Interviewer: The target is a transcriptional regulator from Acetobacter, possibly just one domain of it: MSKLTALTLQQFYEKLNTSIMHAGGLSAFAARHGLPVRLVSDTQSARSNPGPRILSAMGYVRLLVWPVINEPGHYLRQKQVYEKLNTAVRECGSQVEFARNCCIAPSTLSNIMNGARGFTPVLSALGLGVSVARYIPAKEIRWEANHG

The starting design is a 94-residue minibinder: SGMTLEELMEIIMENFEELGEKFGNEDIEELLQEFQDLLEEYREGKISELTVVIILLNALIEFQDENPQYAEYVEDAIEEAFEYYERVEEEEEQ

Predicted complex (target, then binder):
């Protein structure tokens, strides 16, 4: 399979809606996949992001990713953002100096680095855009991990 | 032969029980209940092995995304679930 790019939320809904129509409607789709009809209905209404059971019925995995500014189609995963942040702080010399460059308090940076606060205040300094959800066919995901 | 789906889920649930006791997180208790319900559906033959593992992956990834402070503790579970998925998928493509 060639490079299949991650779907946006809108593109995923288009796939979902097509699958529902192909099954013969909402109730038929729900029955085919062993889902509560209300779950499918709530998902179609876009009340929230598609949940794990809808994603599984479609064969997709949802990832939160951060786009690299000026590199279209290139995204970082959460772990990679932490690695980039840690490197940027090290190259800057200290947390205090990096926080100053971002116009945030050192305590705010400390909370970002330990996971108590999101990346938004430091994204520009890392050359990253705001996070987005992307939907990838499970068959196409390559998960690299350090094996013990 | 490798680890079974039930063994995978039991290991993940045990790790999350330990995590919940250590950090006192109510979302972990809800997630554990969801995993237990999922395992029961599988034992009853209501959902397939492939369906279970993709649900598991999405639930773990969503939890990791929502709880970055615990991300390192969840990463091993995601890796194990994904390796399991790859094994199941490879067997079905034979």
């Amino acid at each position: 399979m060639s490079k299949l790019t991650a779907l946006t939320l809108q593109q995923f809904y288009e796939k979902l809606n097509t699958s529902i129509m192909h099954a013969g409607g909402l109730s038929a789709f729900a029955a085919r996949h062993g889902l509560p009809v209300r779950l499918v209905s709530d998902t179609q209404s876009a009340r929230s992001n598609p949940g794990p059971r809808i994603l599984s019925a479609m064969g997709y995995v949802r990832l939160l990713v951060w786009p690299v500014i000026n590199e279209p189609g290139h995204y970082l995963r959460q772990k990679q953002v932490y690695e980039k942040l840690n490197t940027a702080v090290r190259e800057c010399g200290s947390q205090v100096e990096f926080a100053r460059n971002c116009c945030i308090a050192p305590s705010t940076l400390s909370n970002i680095m330990n996971g108590a606060r999101g990346f938004t205040p430091v994204l520009s300094a890392l050359g990253l855009g705001v996070s987005v959800a992307r939907y990838i066919p499970a068959k196409e995901i390559r998960w690299e991990a350090n094996h013990g | 032969s490798g680890m079974t789906l039930e063994e995978l889920m039991e290991i993940i649930m045990e790790n999350f029980e330990e995590l919940g006791e250590k950090f006192g997180n109510e979302d972990i208790e809800e997630l554990l209940q969801e995993f237990q319900d999922l395992l029961e559906e599988y034992r009853e033959g209501k959902i397939s092995e492939l369906t279970v593992v993709i649900i598991l992956l999405n639930a773990l990834i969503e939890f990791q995304d929502e709880n970055p402070q615990y991300a390192e503790y969840v990463e091993d579970a995601i890796e194990e679930a994904f390796e399991y998925y790859e094994r199941v998928e490879e067997e079905e493509e034979q």

Where do they meet?

Designer: The binder's third helix lies along the target's Pro52 to Ser56 and the strand from Tyr60 to Leu64. The following loop meets target Tyr82 and Gly115, and the fourth helix covers target residues between Ala138 and Ala145. All structures and effects here come from prediction, with no binding measured.

Interviewer: Binder Met13, in the first helix, has no steady contact with the target. Would binding be better or worse after M13I?

Designer: Better, the prediction says, so M13I enters the baseline, the best design so far. Ile13 makes no steady contact either, so the contacts don't explain the gain.

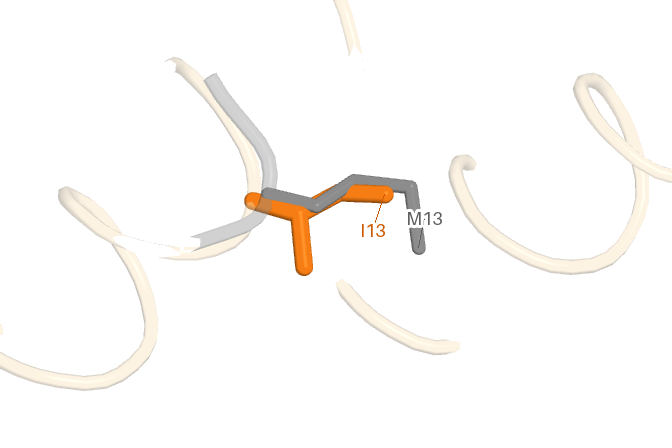
M13I, with no target residue near enough to draw; close-ups show old side chains in gray, new ones in orange and target residues in blue. Throughout, dashed lines are the polar contacts of just the one model drawn; only those that persist from model to model count as bonds in the text.

Interviewer: Binder Glu75, in the fourth helix, rests against target Trp143 and hydrogen-bonds to it. What's your estimate for E75I?

Designer: It preserves binding, by this estimate, and the baseline keeps glutamate. Ile75 has no lasting target contact, and binder Ile61 also loses Trp143, while binder Asp65 gains a backbone hydrogen bond to target Gln78. The bond to Trp143 seems dispensable.

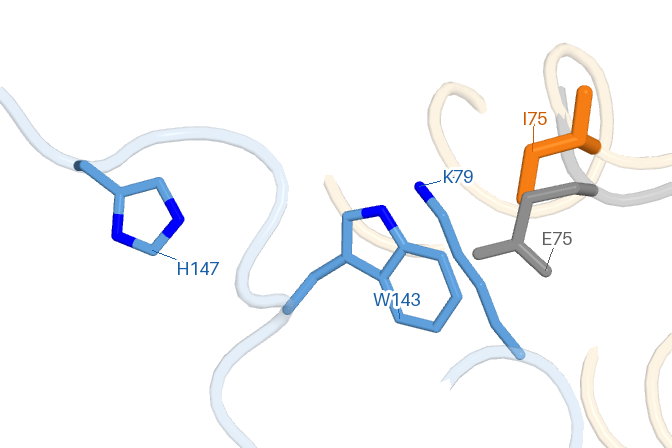
E75I with target Lys79, Trp143 and His147.

Interviewer: Binder Asn58, in the third helix, touches target Pro52 and Leu55 and hydrogen-bonds to the backbone of Tyr60 and Arg62. How would you describe the impact of N58Q?

Designer: Strongly negative, most likely. The mutant has no reliable predicted pose. Glutamine offers the same amide one carbon farther out, which probably overshoots the backbone groups that asparagine reaches.

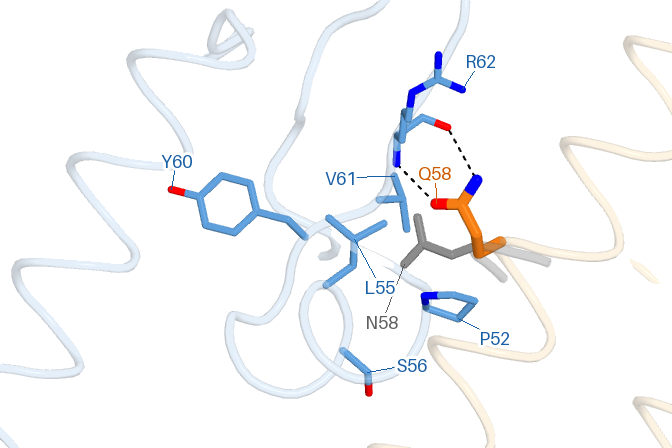
N58Q with target Pro52, Leu55, Tyr60 and Arg62.

Interviewer: In the fourth helix, binder Glu79 lies against target Trp143, and Glu89 grazes target Lys139. If I introduce E79D/E89F, does binding go down?

Designer: Yes, it's predicted to drop sharply. Asp79 only brushes the target's Lys79, while Phe89 settles against target Lys139 and Arg142. Aspartate is shorter and less suited to helices, and phenylalanine removes a charge near basic residues, so either mutation could be responsible.

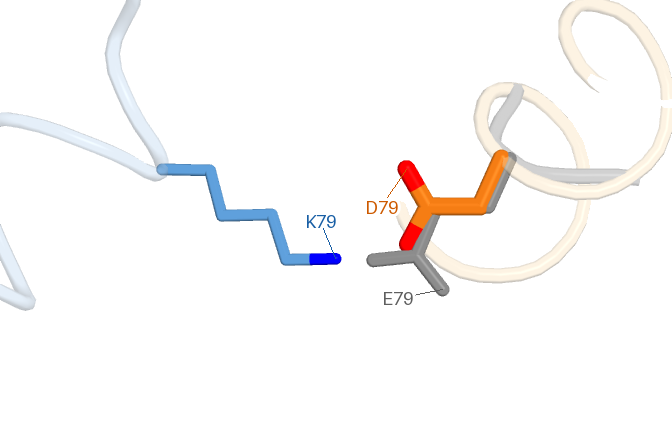
E79D with target Lys79, the old binder laid onto the new pose.

Interviewer: Binder Gln69, in the loop, touches target Gly115, and their backbones share a hydrogen bond. Better or worse after Q69N?

Designer: Neither, predicted binding is similar, and the baseline stands. Asn69 just skims target Asn114, which suggests the Gly115 contact contributes little.

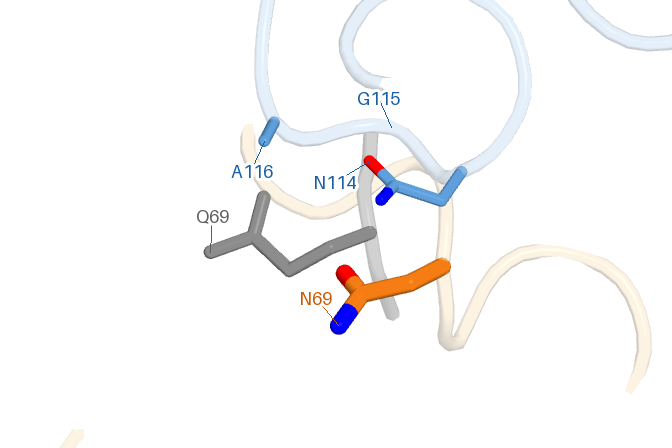
Q69N with target Asn114, Gly115 and Ala116.

Interviewer: Binder Ile55, in the third helix, nestles against target Pro52, Arg53 and Ser56. Does I55M strengthen, weaken or preserve binding?

Designer: It weakens it greatly, by this estimate. Met55 keeps only Arg53. Binder Glu41 loses its salt bridge to Arg53 and Asn58 loses Pro52, although new contacts form with target Val61 and Arg142. Compact, branched isoleucine probably seats the helix in a way flexible methionine cannot.

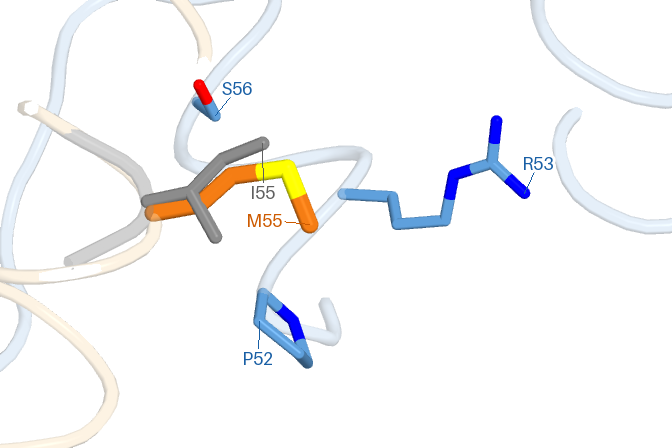
I55M with target Pro52, Arg53 and Ser56.

Interviewer: On the same helix, Ile54 contacts target Ser56 and Ala138, and Glu62 grazes target Pro52. What's the impact of I54Y/E62Q?

Designer: Very negative, most likely, with no dependable pose predicted. I suspect tyrosine is too bulky for the space between Ser56 and Ala138, but this mutant can't separate the two mutations.

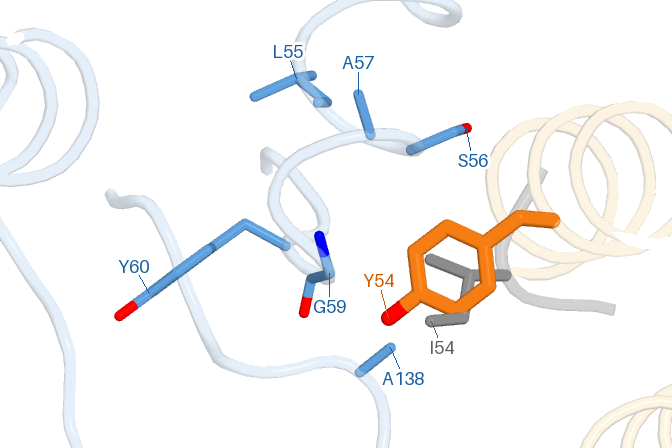
I54Y with target residues including Ser56, Tyr60 and Ala138.

Interviewer: Binder Asp65, in the third helix, touches target Leu64 and hydrogen-bonds to its backbone. Ala71, in the fourth, hardly reaches target Gln78. Does binding go down with D65E/A71L?

Designer: No, the prediction has it going up, and both join the baseline. Glu65 keeps the Leu64 contacts and adds a salt bridge to target Arg62 and a backbone hydrogen bond to Gln78. Leu71 lies against target Gln78, Lys79 and Tyr82. Extra reach plausibly helps at both positions, though neither can take the credit alone.

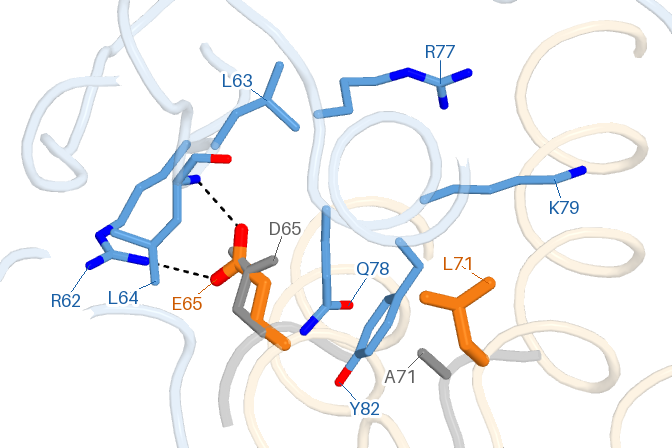
D65E/A71L with target residues including Arg62, Leu64, Gln78, Lys79 and Tyr82.

Interviewer: So binder Glu65 now engages target Arg62, Leu64 and Gln78. Would binding be better or worse after E65Q?

Designer: Much worse, apparently, in the prediction. Gln65 holds on to Leu64 but loses the salt bridge and the Gln78 bond, while binder Glu75 trades Trp143 for a salt bridge with target Lys79. Glutamine is about glutamate's size, so the negative charge near Arg62, which aspartate also carries, probably matters.

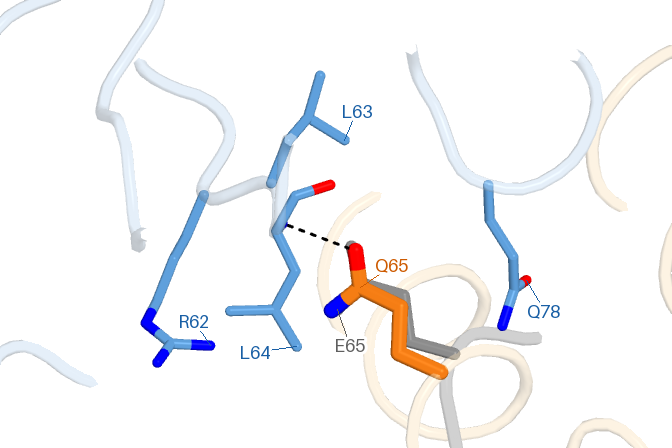
E65Q with target Arg62, Leu63, Leu64 and Gln78.

Interviewer: Binder Ala59, in the third helix, makes only slight contact with target Pro52. Your best estimate for A59I?

Designer: It strengthens binding, by this estimate, and is carried into the baseline. Ile59 presses against Pro52, though binder Glu79 loses contact with Trp143. The larger side chain likely covers proline surface that alanine leaves exposed.

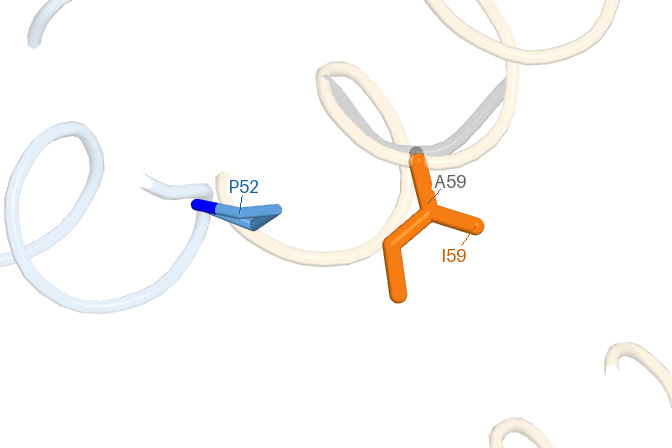
A59I with target Pro52.

Interviewer: With binder Ile59 against target Pro52, how would you describe the impact of I59E?

Designer: Negligible, most likely, so isoleucine stays. Glu59 also leans on Pro52, presumably through the carbon stem of its side chain. Reaching the proline seems to count for more than being hydrophobic.

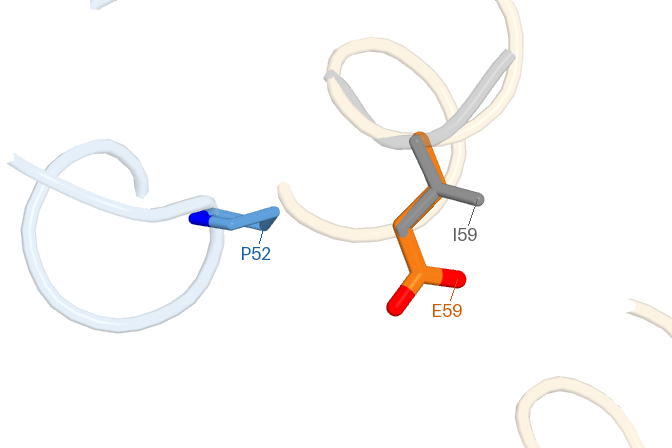
I59E with target Pro52.

Interviewer: Binder Glu62 now has no steady target contact, while Leu71 meets target Gln78, Lys79 and Tyr82. If I introduce E62Q/L71M, does binding go down?

Designer: No, it's expected to hold steady, and the baseline is unchanged. Gln62 brushes Pro52, Met71 covers the same three residues as leucine, and binder Glu75 loses contact with target Lys79. Either nonpolar side chain seems to serve at 71. Tolerance of Gln62 also points toward Tyr54 as the earlier problem, though the baseline was different then.

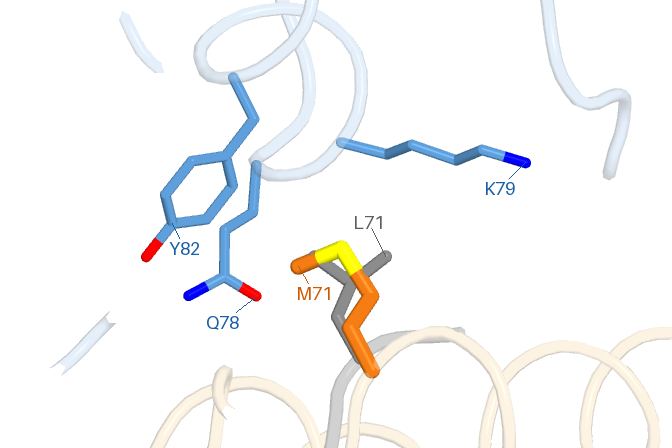
L71M with target Gln78, Lys79 and Tyr82.

Interviewer: Take binder Glu62 alone, still without a steady partner. Better or worse after E62N?

Designer: Neither, it should be similar by prediction, so glutamate remains. Asn62 only skims the target's Arg62, and binder Glu75 again loses target Lys79. This position appears peripheral, with no need for its charge.

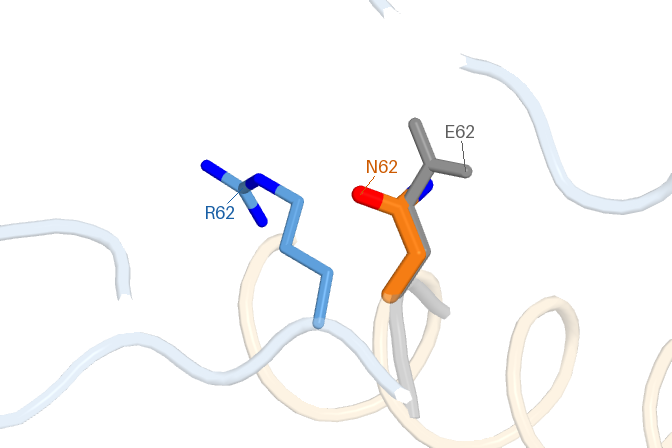
E62N with target Arg62.

Interviewer: Binder Glu79 now rests on target Ala145. Does E79A strengthen, weaken or preserve binding?

Designer: Preserves it, by this estimate, and it isn't carried forward. Ala79 still meets Ala145, while binder Glu75 slips off target Lys79. So the earlier E79D/E89F drop probably wasn't just about losing glutamate's length. Aspartate itself or Phe89 remains suspect.

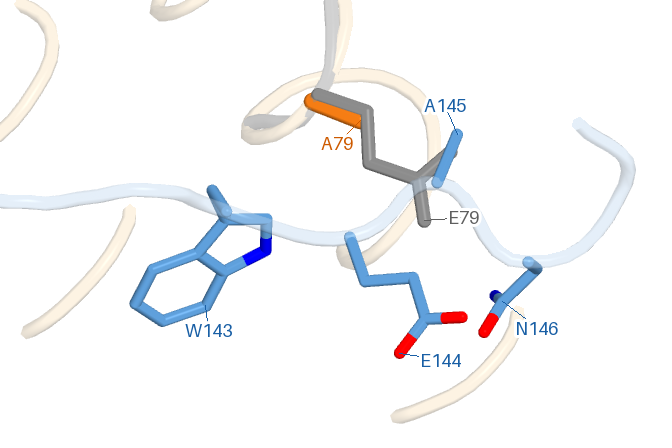
E79A with target Trp143, Glu144, Ala145 and Asn146.

Interviewer: Binder Glu93, near the end of the fourth helix, has no stable contact with the target. What's the impact of E93Q?

Designer: Negligible, most likely, and the baseline stays. Gln93 makes no stable contact either, as fits a position outside the interface.

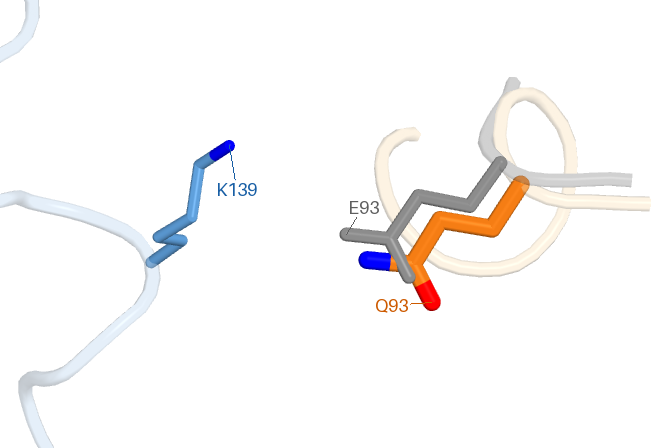
E93Q with target Lys139.

Interviewer: Which design comes out best overall?

Designer: The one carrying M13I/A59I/D65E/A71L. It has a confidently modelled interface and is predicted to bind far better than the start. Its sequence is: SGMTLEELMEIIIENFEELGEKFGNEDIEELLQEFQDLLEEYREGKISELTVVIILLNILIEFQEENPQYLEYVEDAIEEAFEYYERVEEEEEQ

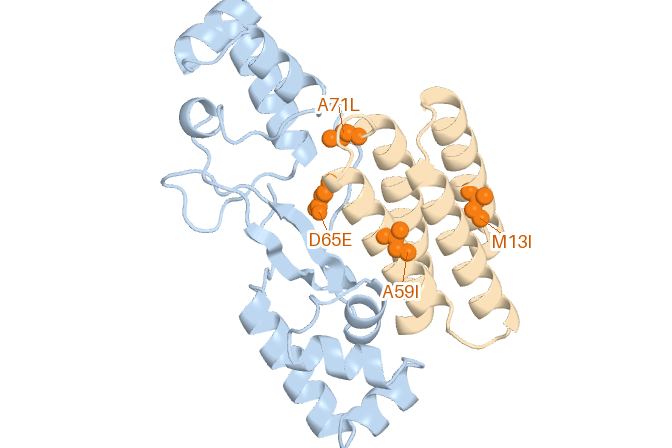
The final complex, with the target pale blue, the binder pale orange and side chains that differ from the start as orange spheres.

Interviewer: What does this target want from a binder?

Designer: The predictions favor a closely fitted third helix. They keep binder Ile55 against target Pro52, Arg53 and Ser56, Asn58 bonded to the backbone of target Tyr60 and Arg62, and probably Ile54 between target Ser56 and Ala138. Binder position 59 benefits from a side chain long enough to cover Pro52, and position 65 favors a negative charge, with glutamate reaching target Arg62.

On the fourth helix, leucine or methionine at 71 suits target Gln78, Lys79 and Tyr82. Binder Ile78, Phe82 and Tyr85 cover the target patch formed by Ala138, Lys139, Ile141 and Trp143, and Glu41 pairs with target Arg53, but none of those four was varied. Away from the interface, Ile13 is favored for unclear reasons. Binder positions 62, 69, 75 and 93 tolerate the substitutions tried, and 79 accepts alanine.

The predictions argue against the pairs I54Y/E62Q and E79D/E89F, and against methionine at 55 or glutamine at 58 or 65. At those three positions, even a conservative change in shape, length or charge is predicted to cost a great deal of binding.